# Nanobody design against a thioredoxin family protein

The target is a thioredoxin family protein from a Cyclobacteriaceae bacterium.

Target sequence: MEELNSENYTHAILAKEKPAVVMVKASWCSNCKAMMPVYEKVSEDLDDDANFFYLTVDDNEQLIRSLKIMGVPTTLFYRHGTLVNKKLGKLTAKSISKAIKPLISLSESEARNKEYRSLLSRLFGKK

Starting nanobody, numbered sequentially along the chain: QVQLQESGGGSVQAGGSLRLSCVASGSTSSIFLMDWYRQAPGKQRELVAGISRSGSTTYGDFVKGRFTISRDNAKNTVYLQMDSLKPEDTAVYYCAAMARLPGGRIPEYWGHGTQVTVSS

Predicted starting complex, target first:
């Protein structure tokens, strides 16, 4: 499982054949430590369905700011370079699998139409 | 929590210089990133510069070497030295900080802003 940084992030999320999944974690985060074994198991079990990565806050502060990460762990779900879903908190294997399955068949235009917006953006962006 | 107070804004002629300061107070040991943002009327807020606790820096593309961010950890203060100012640099400049808190939280704090006006 590959660690991401500002130099390889874009290439990773532009994967053409499969969704990209990124777990954002930090060394000071107990829930991240608890989730990591679950995430590693899922990455092995679903290797054919998605590419799995992790990003550590500790060495990537400006990237974390640009991704608007407000807590850890946070799991990001990409298709065709578009962020489709973002889940804050410790996840189960089932939750991760359910988030991946709808992404597999998305076209590039469908993924763009499903681009993630924060809850506040969805609530205040409506008329 | 964390409070941020900007100072050093003002009016200057094109080609001139200003130095902005941002003093952090409160729970400052939790801060791992401090940034300067700016917002001109009718435009979106944009990153000017950022500096991490270790001293690593980032600049917005429009800066092109004209601005320098620096930090005095002993004073919990971040500076923005702005040189070769242009009228398009006219904006309210905001200090921002990201902190780490128990439970995996990464809150964001903002100052009130300081006006910079550059006359042609």
């Amino acid at each position: 499982m590959e660690e991401l940084n500002s130099e390889n992030y874009t290439h990773a999320i532009l994967a053409k054949e499969k969704p990209a999944v990124v777990m954002v974690k930090a060394s000071w985060c107990s829930n991240c430590k608890a989730m990591m074994p679950v995430y590693e198991k899922v990455s092995e079990d679903l290797d054919d369905d998605a590419n799995f990565f992790y990003l550590t806050v500790d060495d990537n502060e400006q990237l974390i700011r640009s991704l608007k990460i407000m807590g850890v762990p946070t799991t990001l779900f990409y298709r065709h370079g578009t962020l489709v879903n973002k889940k804050l908190g410790k996840l189960t294997a089932k939750s991760i699998s359910k988030a991946i399955k709808p992404l597999i068949s998305l076209s590039e235009s469908e993924a763009r139409n499903k681009e993630y917006r924060s809850l506040l953006s969805r609530l205040f962006g409506k008329k | 929590q964390v409070q941020l107070q900007e100072s050093g804004g003002g009016s200057v002629q094109a080609g001139g210089s200003l130095r902005l300061s941002c003093v952090a107070s409160g729970s400052t040991s939790s801060i791992f990133l401090m940034d300067w943002y700016r917002q001109a009327p009718g435009k979106q807020r944009e990153l000017v510069a950022g500096i991490s606790r270790s001293g690593s820096t980032t600049y917005g593309d429009f800066v092109k070497g004209r601005f320098t961010i620096s930090r005095d950890n002993a004073k919990n203060t971040v500076y923005l030295q702005m040189d070769s100012l242009k009228p398009e640099d006219t904006a309210v400049y905001y200090c921002a900080a990201m902190a780490r808190l128990p439970g995996g939280r990464i809150p964001e704090y903002w100052g009130h802003g300081t006006q910079v006006t550059v006359s042609s």

All structures and binding outcomes here are computed predictions, not measurements.

## Step 1: D35T

With D35T on the binder, predicted affinity falls far below that of the starting design. D35, in CDR1, lies against target R65 and forms a salt bridge with it. Threonine has no charge to offer, and the variant cannot be placed reliably on the target. The starting design remains the running best.

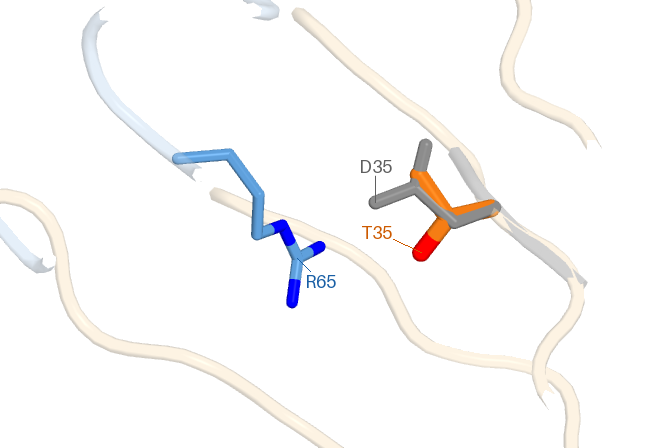
D35T laid onto the earlier pose beside target R65, with the old side chain gray, the new one orange and target residues blue. These views use one predicted model apiece and draw its polar contacts as dashes; a bond that most other predictions lack is treated as absent in the text.

## Step 2: D35P

Here D35P is examined, and predicted binding is greatly diminished. Again no dependable pose emerges. Proline may strain the backbone, but it also shares threonine's lack of charge, which suggests that target R65 needs its acidic partner. D35 stays.

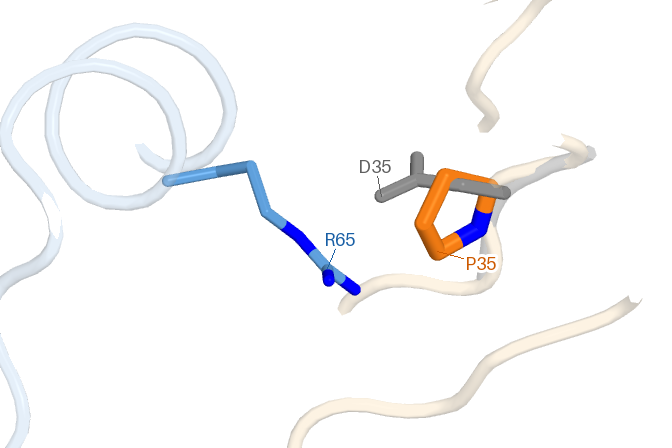
D35P laid onto the earlier pose, with target R65.

## Step 3: R100K

Following R100K, the target is expected to be bound about as well as by the running best. This CDR3 side chain rests against target W28 as either arginine or lysine. Both are long and positively charged, a common match for an aromatic ring. R100 is retained.

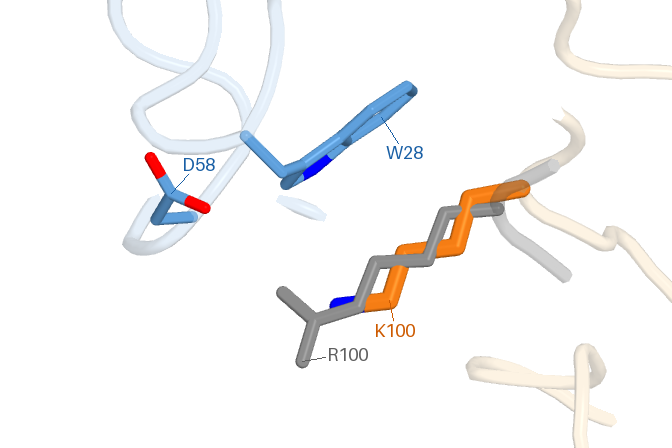
R100K with target W28 and D58.

## Step 4: A96S

A96S appears beneficial to predicted binding. At the base of CDR3, alanine makes no lasting contact, whereas the serine hydroxyl hydrogen-bonds to target R65. A hydrogen bond to target Q62 also passes from the binder's S56 backbone to D35. An extra polar partner for R65 plausibly explains the gain, and A96S enters the running best.

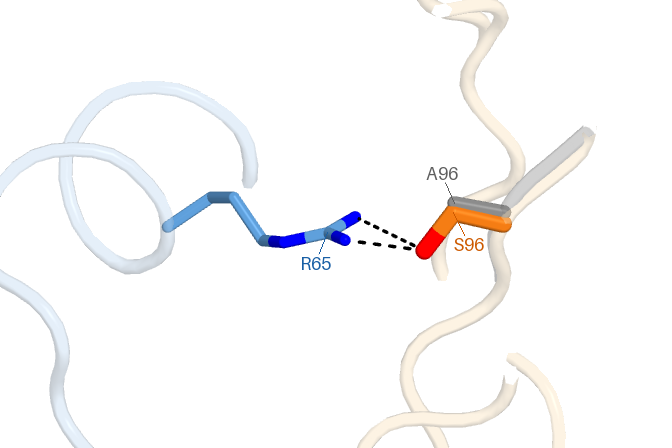
A96S with target R65.

## Step 5: P102R

The modeled complex suggests that P102R tightens binding relative to the running best. Neither residue holds a contact from this CDR3 position, so the effect may be indirect, perhaps through loop flexibility. On the binder, L47 replaces Y37 against target R65, and T58 gains a hydrogen bond to target Q62 as L33 and D35 lose contact with it. P102R is carried forward.

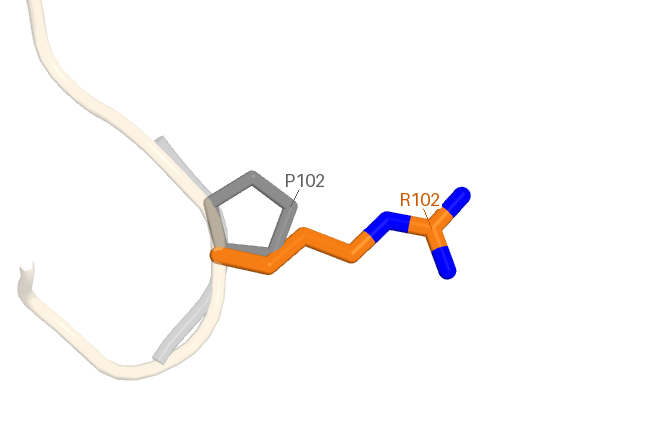
P102R, with no target residue near enough to draw.

## Step 6: S52I, S56R and R100K

Carrying S52I, S56R and R100K, the binder is predicted to bind worse than the running best. In CDR2, I52 meets target E61 as serine did. S56 only grazed target Q62, while R56 forms salt bridges with target D59 and E61. K100 stays on target W28.

Meanwhile, binder L33 and L47 shift off target R65 and onto Q62, which may cost more than the new bridges earn. R100K was neutral earlier, casting suspicion on the CDR2 pair, but neither is tested alone. All three edits are dropped.

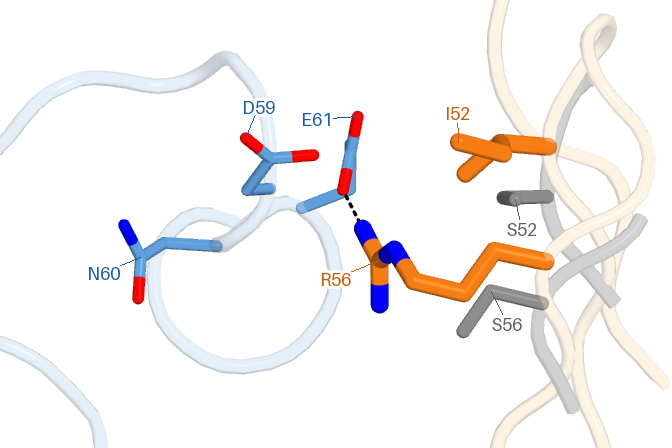
S56R and S52I with target D59, N60 and E61.

## Step 7: G103S

With G103S on the binder, computed affinity decreases relative to the running best. Glycine at this CDR3 position brushes target V72, and serine makes no persistent contact. So small a difference does not clearly explain the decline. G103 stays.

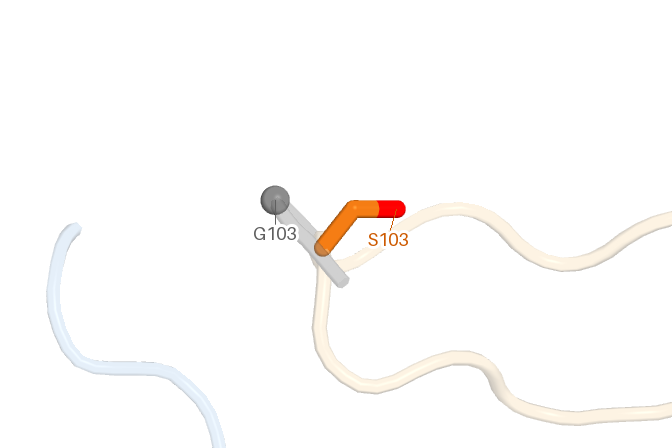
G103S, with no target residue near enough to draw.

## Step 8: R105A

Next comes R105A, which sharply diminishes predicted binding. In CDR3, R105 skims target W28, M70 and G71, while alanine reaches only the last two. The binder's T58 also loses its hydrogen bond to target Q62. These changes are modest for such a drop, so arginine may contribute through charge or loop shape. It is retained.

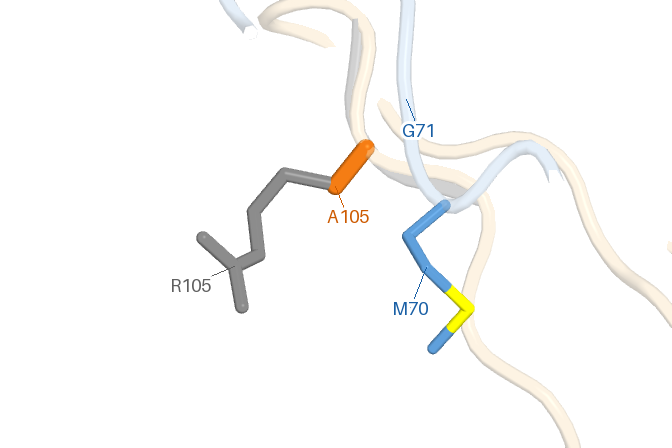
R105A with target M70 and G71.

## Step 9: G104D

Following G104D, the target is expected to be bound far worse than by the running best. G104, in CDR3, forms a backbone-to-backbone hydrogen bond with target V72. Aspartate preserves it, adds packing on V72 and hydrogen-bonds to target N31, while contacts around target Q62 and R65 reshuffle. The penalty may come from partly burying a charge or restricting a backbone that needs glycine's freedom. G104 stays.

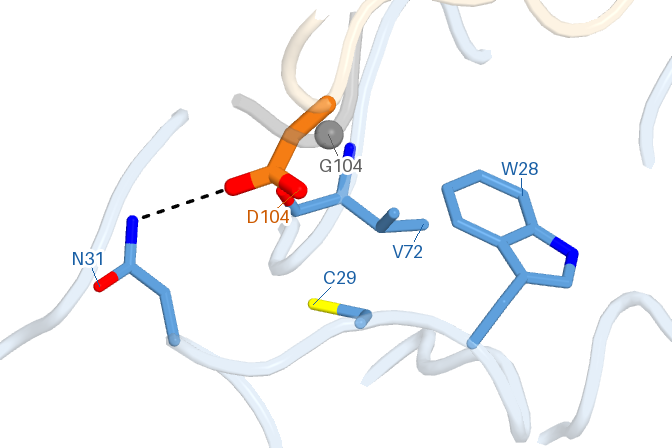
G104D with target W28, C29, N31 and V72.

## Step 10: L101I

L101I appears strongly detrimental to predicted binding. The CDR3 leucine lightly touches target W28, and isoleucine loses that contact. Binder Y37 and S96 engage target R65 as L47 leaves it. Branching next to the backbone may disturb the loop, though the contacts alone do not account for the size of the loss. L101 stays.

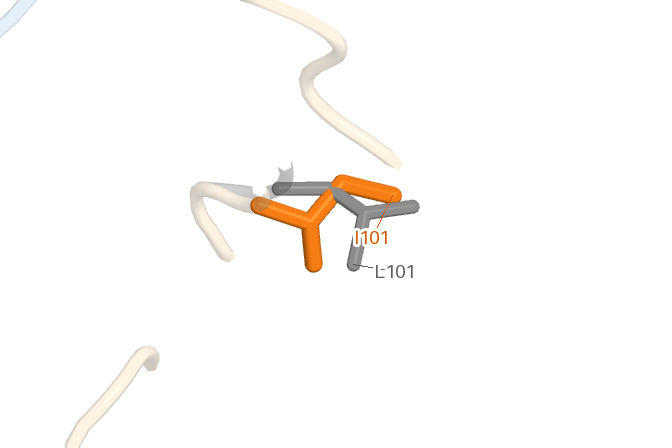
L101I, with no target residue near enough to draw.

## Step 11: R100Q

The modeled complex suggests that R100Q greatly loosens binding compared with the running best. Glutamine still lies against target W28 and even adds a hydrogen bond to it, while binder contacts with target Q62 and R65 rearrange. Since lysine was tolerated, positive charge seems to be what matters here, possibly through attraction to the tryptophan ring. R100 is kept.

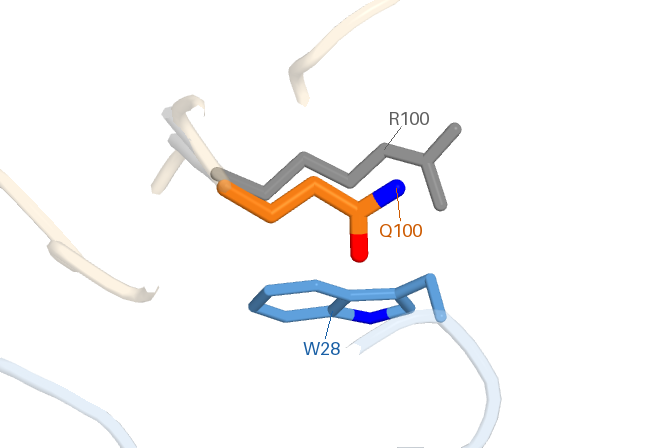
R100Q with target W28.

## Step 12: F32M, S56D and G103F

Carrying F32M, S56D and G103F, the binder is predicted to bind better than the running best. In CDR1, F32 sat against target V57 and E61, whereas the flexible methionine spans V57 and W28. D56 gives up serine's faint contact with target Q62, and F103 only brushes target V72, as glycine did.

Elsewhere, binder M98 picks up target E61, L33 meets Q62 and S96 hydrogen-bonds to R65, while L47 leaves R65 and T58 loses its hydrogen bond to Q62. This step cannot divide the credit, and all three edits go forward.

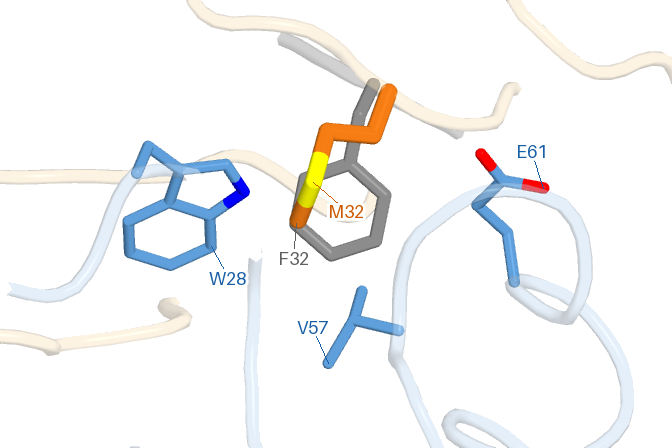
F32M with target W28, V57 and E61.

## Step 13: M32F

With M32F on the binder, predicted affinity drops steeply relative to the running best. Phenylalanine returns to target V57 and E61 and abandons W28. Binder M98 loses target E61 and I64, and S96 loses its bond to R65. This reversal isolates position 32: methionine matters in this background, probably because it reaches W28 while leaving room for M98. M32 stays.

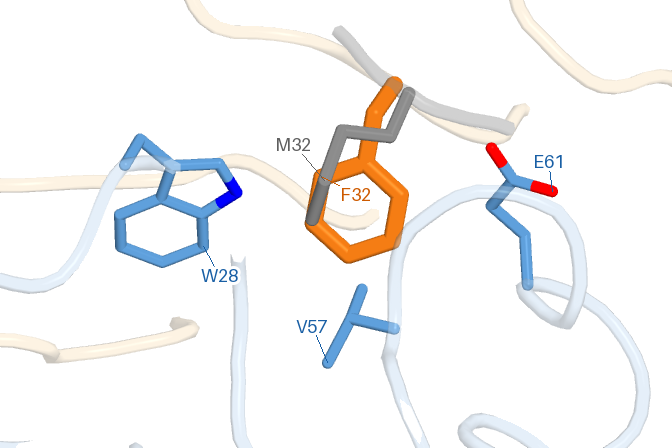
M32F with target W28, V57 and E61.

## Step 14: L101V

Here L101V is examined, and computed binding is much diminished. Where leucine only grazed target W28, valine nestles against target A26, V57 and V72. However, binder M32 moves from target W28 and V57 to E61, and M98 loses I64. Like isoleucine, valine branches next to the backbone, and it may reshape CDR3 at the expense of better contacts. L101 is retained.

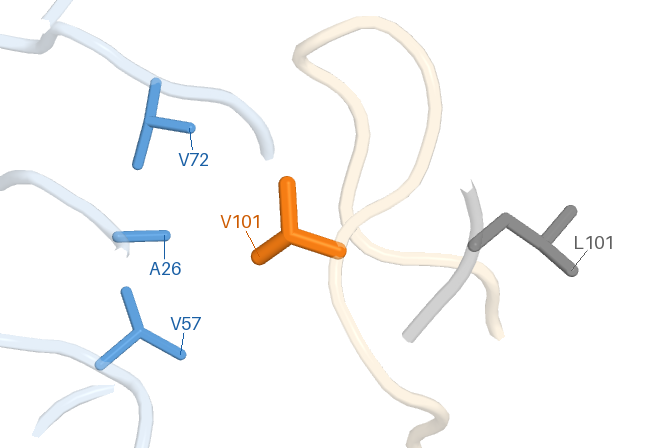
L101V with target A26, V57 and V72, the old binder laid onto the new pose.

## Step 15: T58S, A97R and I106L

Following T58S, A97R and I106L, the target is expected to be bound far more weakly than by the running best. Beforehand, T58 in CDR2 rests on target Q62 and A97 in CDR3 sits just within reach of target R65. I106, also in CDR3, fits against target W28, M70 and G71, pairing its backbone with that of M70.

The variant yields no trustworthy pose. Charge repulsion near R65 or a poorer fit at binder position 106 could contribute, but no edit is isolated. None is kept.

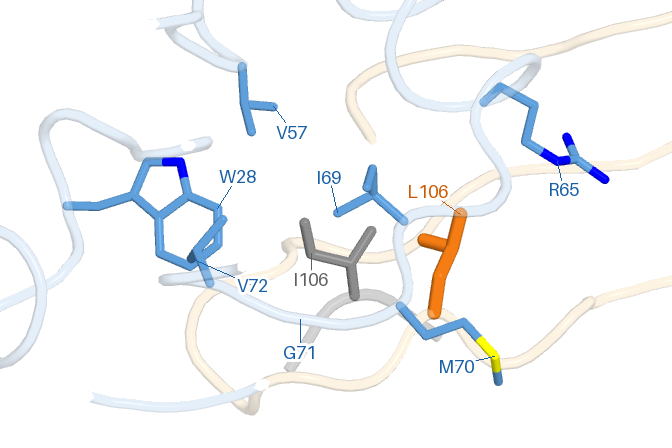
I106L laid onto the earlier pose, with target W28, V57, R65, I69, M70, G71 and V72.

## Step 16: M32Y

M32Y appears severely detrimental to predicted binding. Methionine lies across target W28 and V57, and with tyrosine the binder's placement becomes uncertain. Together with the phenylalanine result, this suggests that a rigid ring fits here less well than a flexible chain. M32 stays.

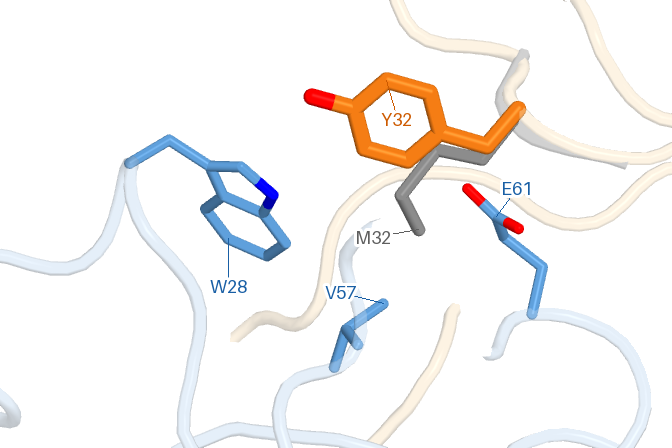
M32Y laid onto the earlier pose, with target W28, V57 and E61.

## The final design

The overall best comes from step 12 and carries F32M, S56D, A96S, P102R and G103F. It is predicted to bind far better than the starting design, with a confidently modeled interface.

Final sequence: QVQLQESGGGSVQAGGSLRLSCVASGSTSSIMLMDWYRQAPGKQRELVAGISRSGDTTYGDFVKGRFTISRDNAKNTVYLQMDSLKPEDTAVYYCSAMARLRFGRIPEYWGHGTQVTVSS

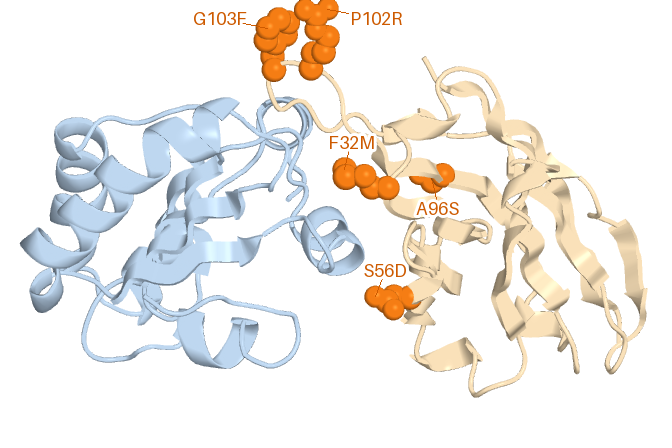
The final complex, with the target pale blue, the binder pale orange and side chains that differ from the start as orange spheres.

## What this target wants from a binder

The predictions favor acidic and polar partners around R65 on the target's helix. Binder D35 and E108 form salt bridges with it, and S96 adds a hydrogen bond. Hydrophobic L33 and M98 lie along that helix, together covering target E61, Q62, I64 and R65, while T58 rests on Q62.

At the target's loops, they favor a flexible methionine at binder position 32 against W28 and V57, and a long, positive side chain at 100 against W28. Binder I106 covers target W28, M70 and G71, and the backbones of G104 and I106 pair with target V72 and M70. Binder L101, R102 and R105 are preferred to the alternatives tried, despite little direct contact.

In the binder, the predictions argue against losing the charge at 35, 100 or 105, an aromatic ring at 32 in the final background, isoleucine or valine at 101, and serine at 103. They also disfavor aspartate at 104, which, like Q100 and V101, adds contacts yet lowers predicted binding.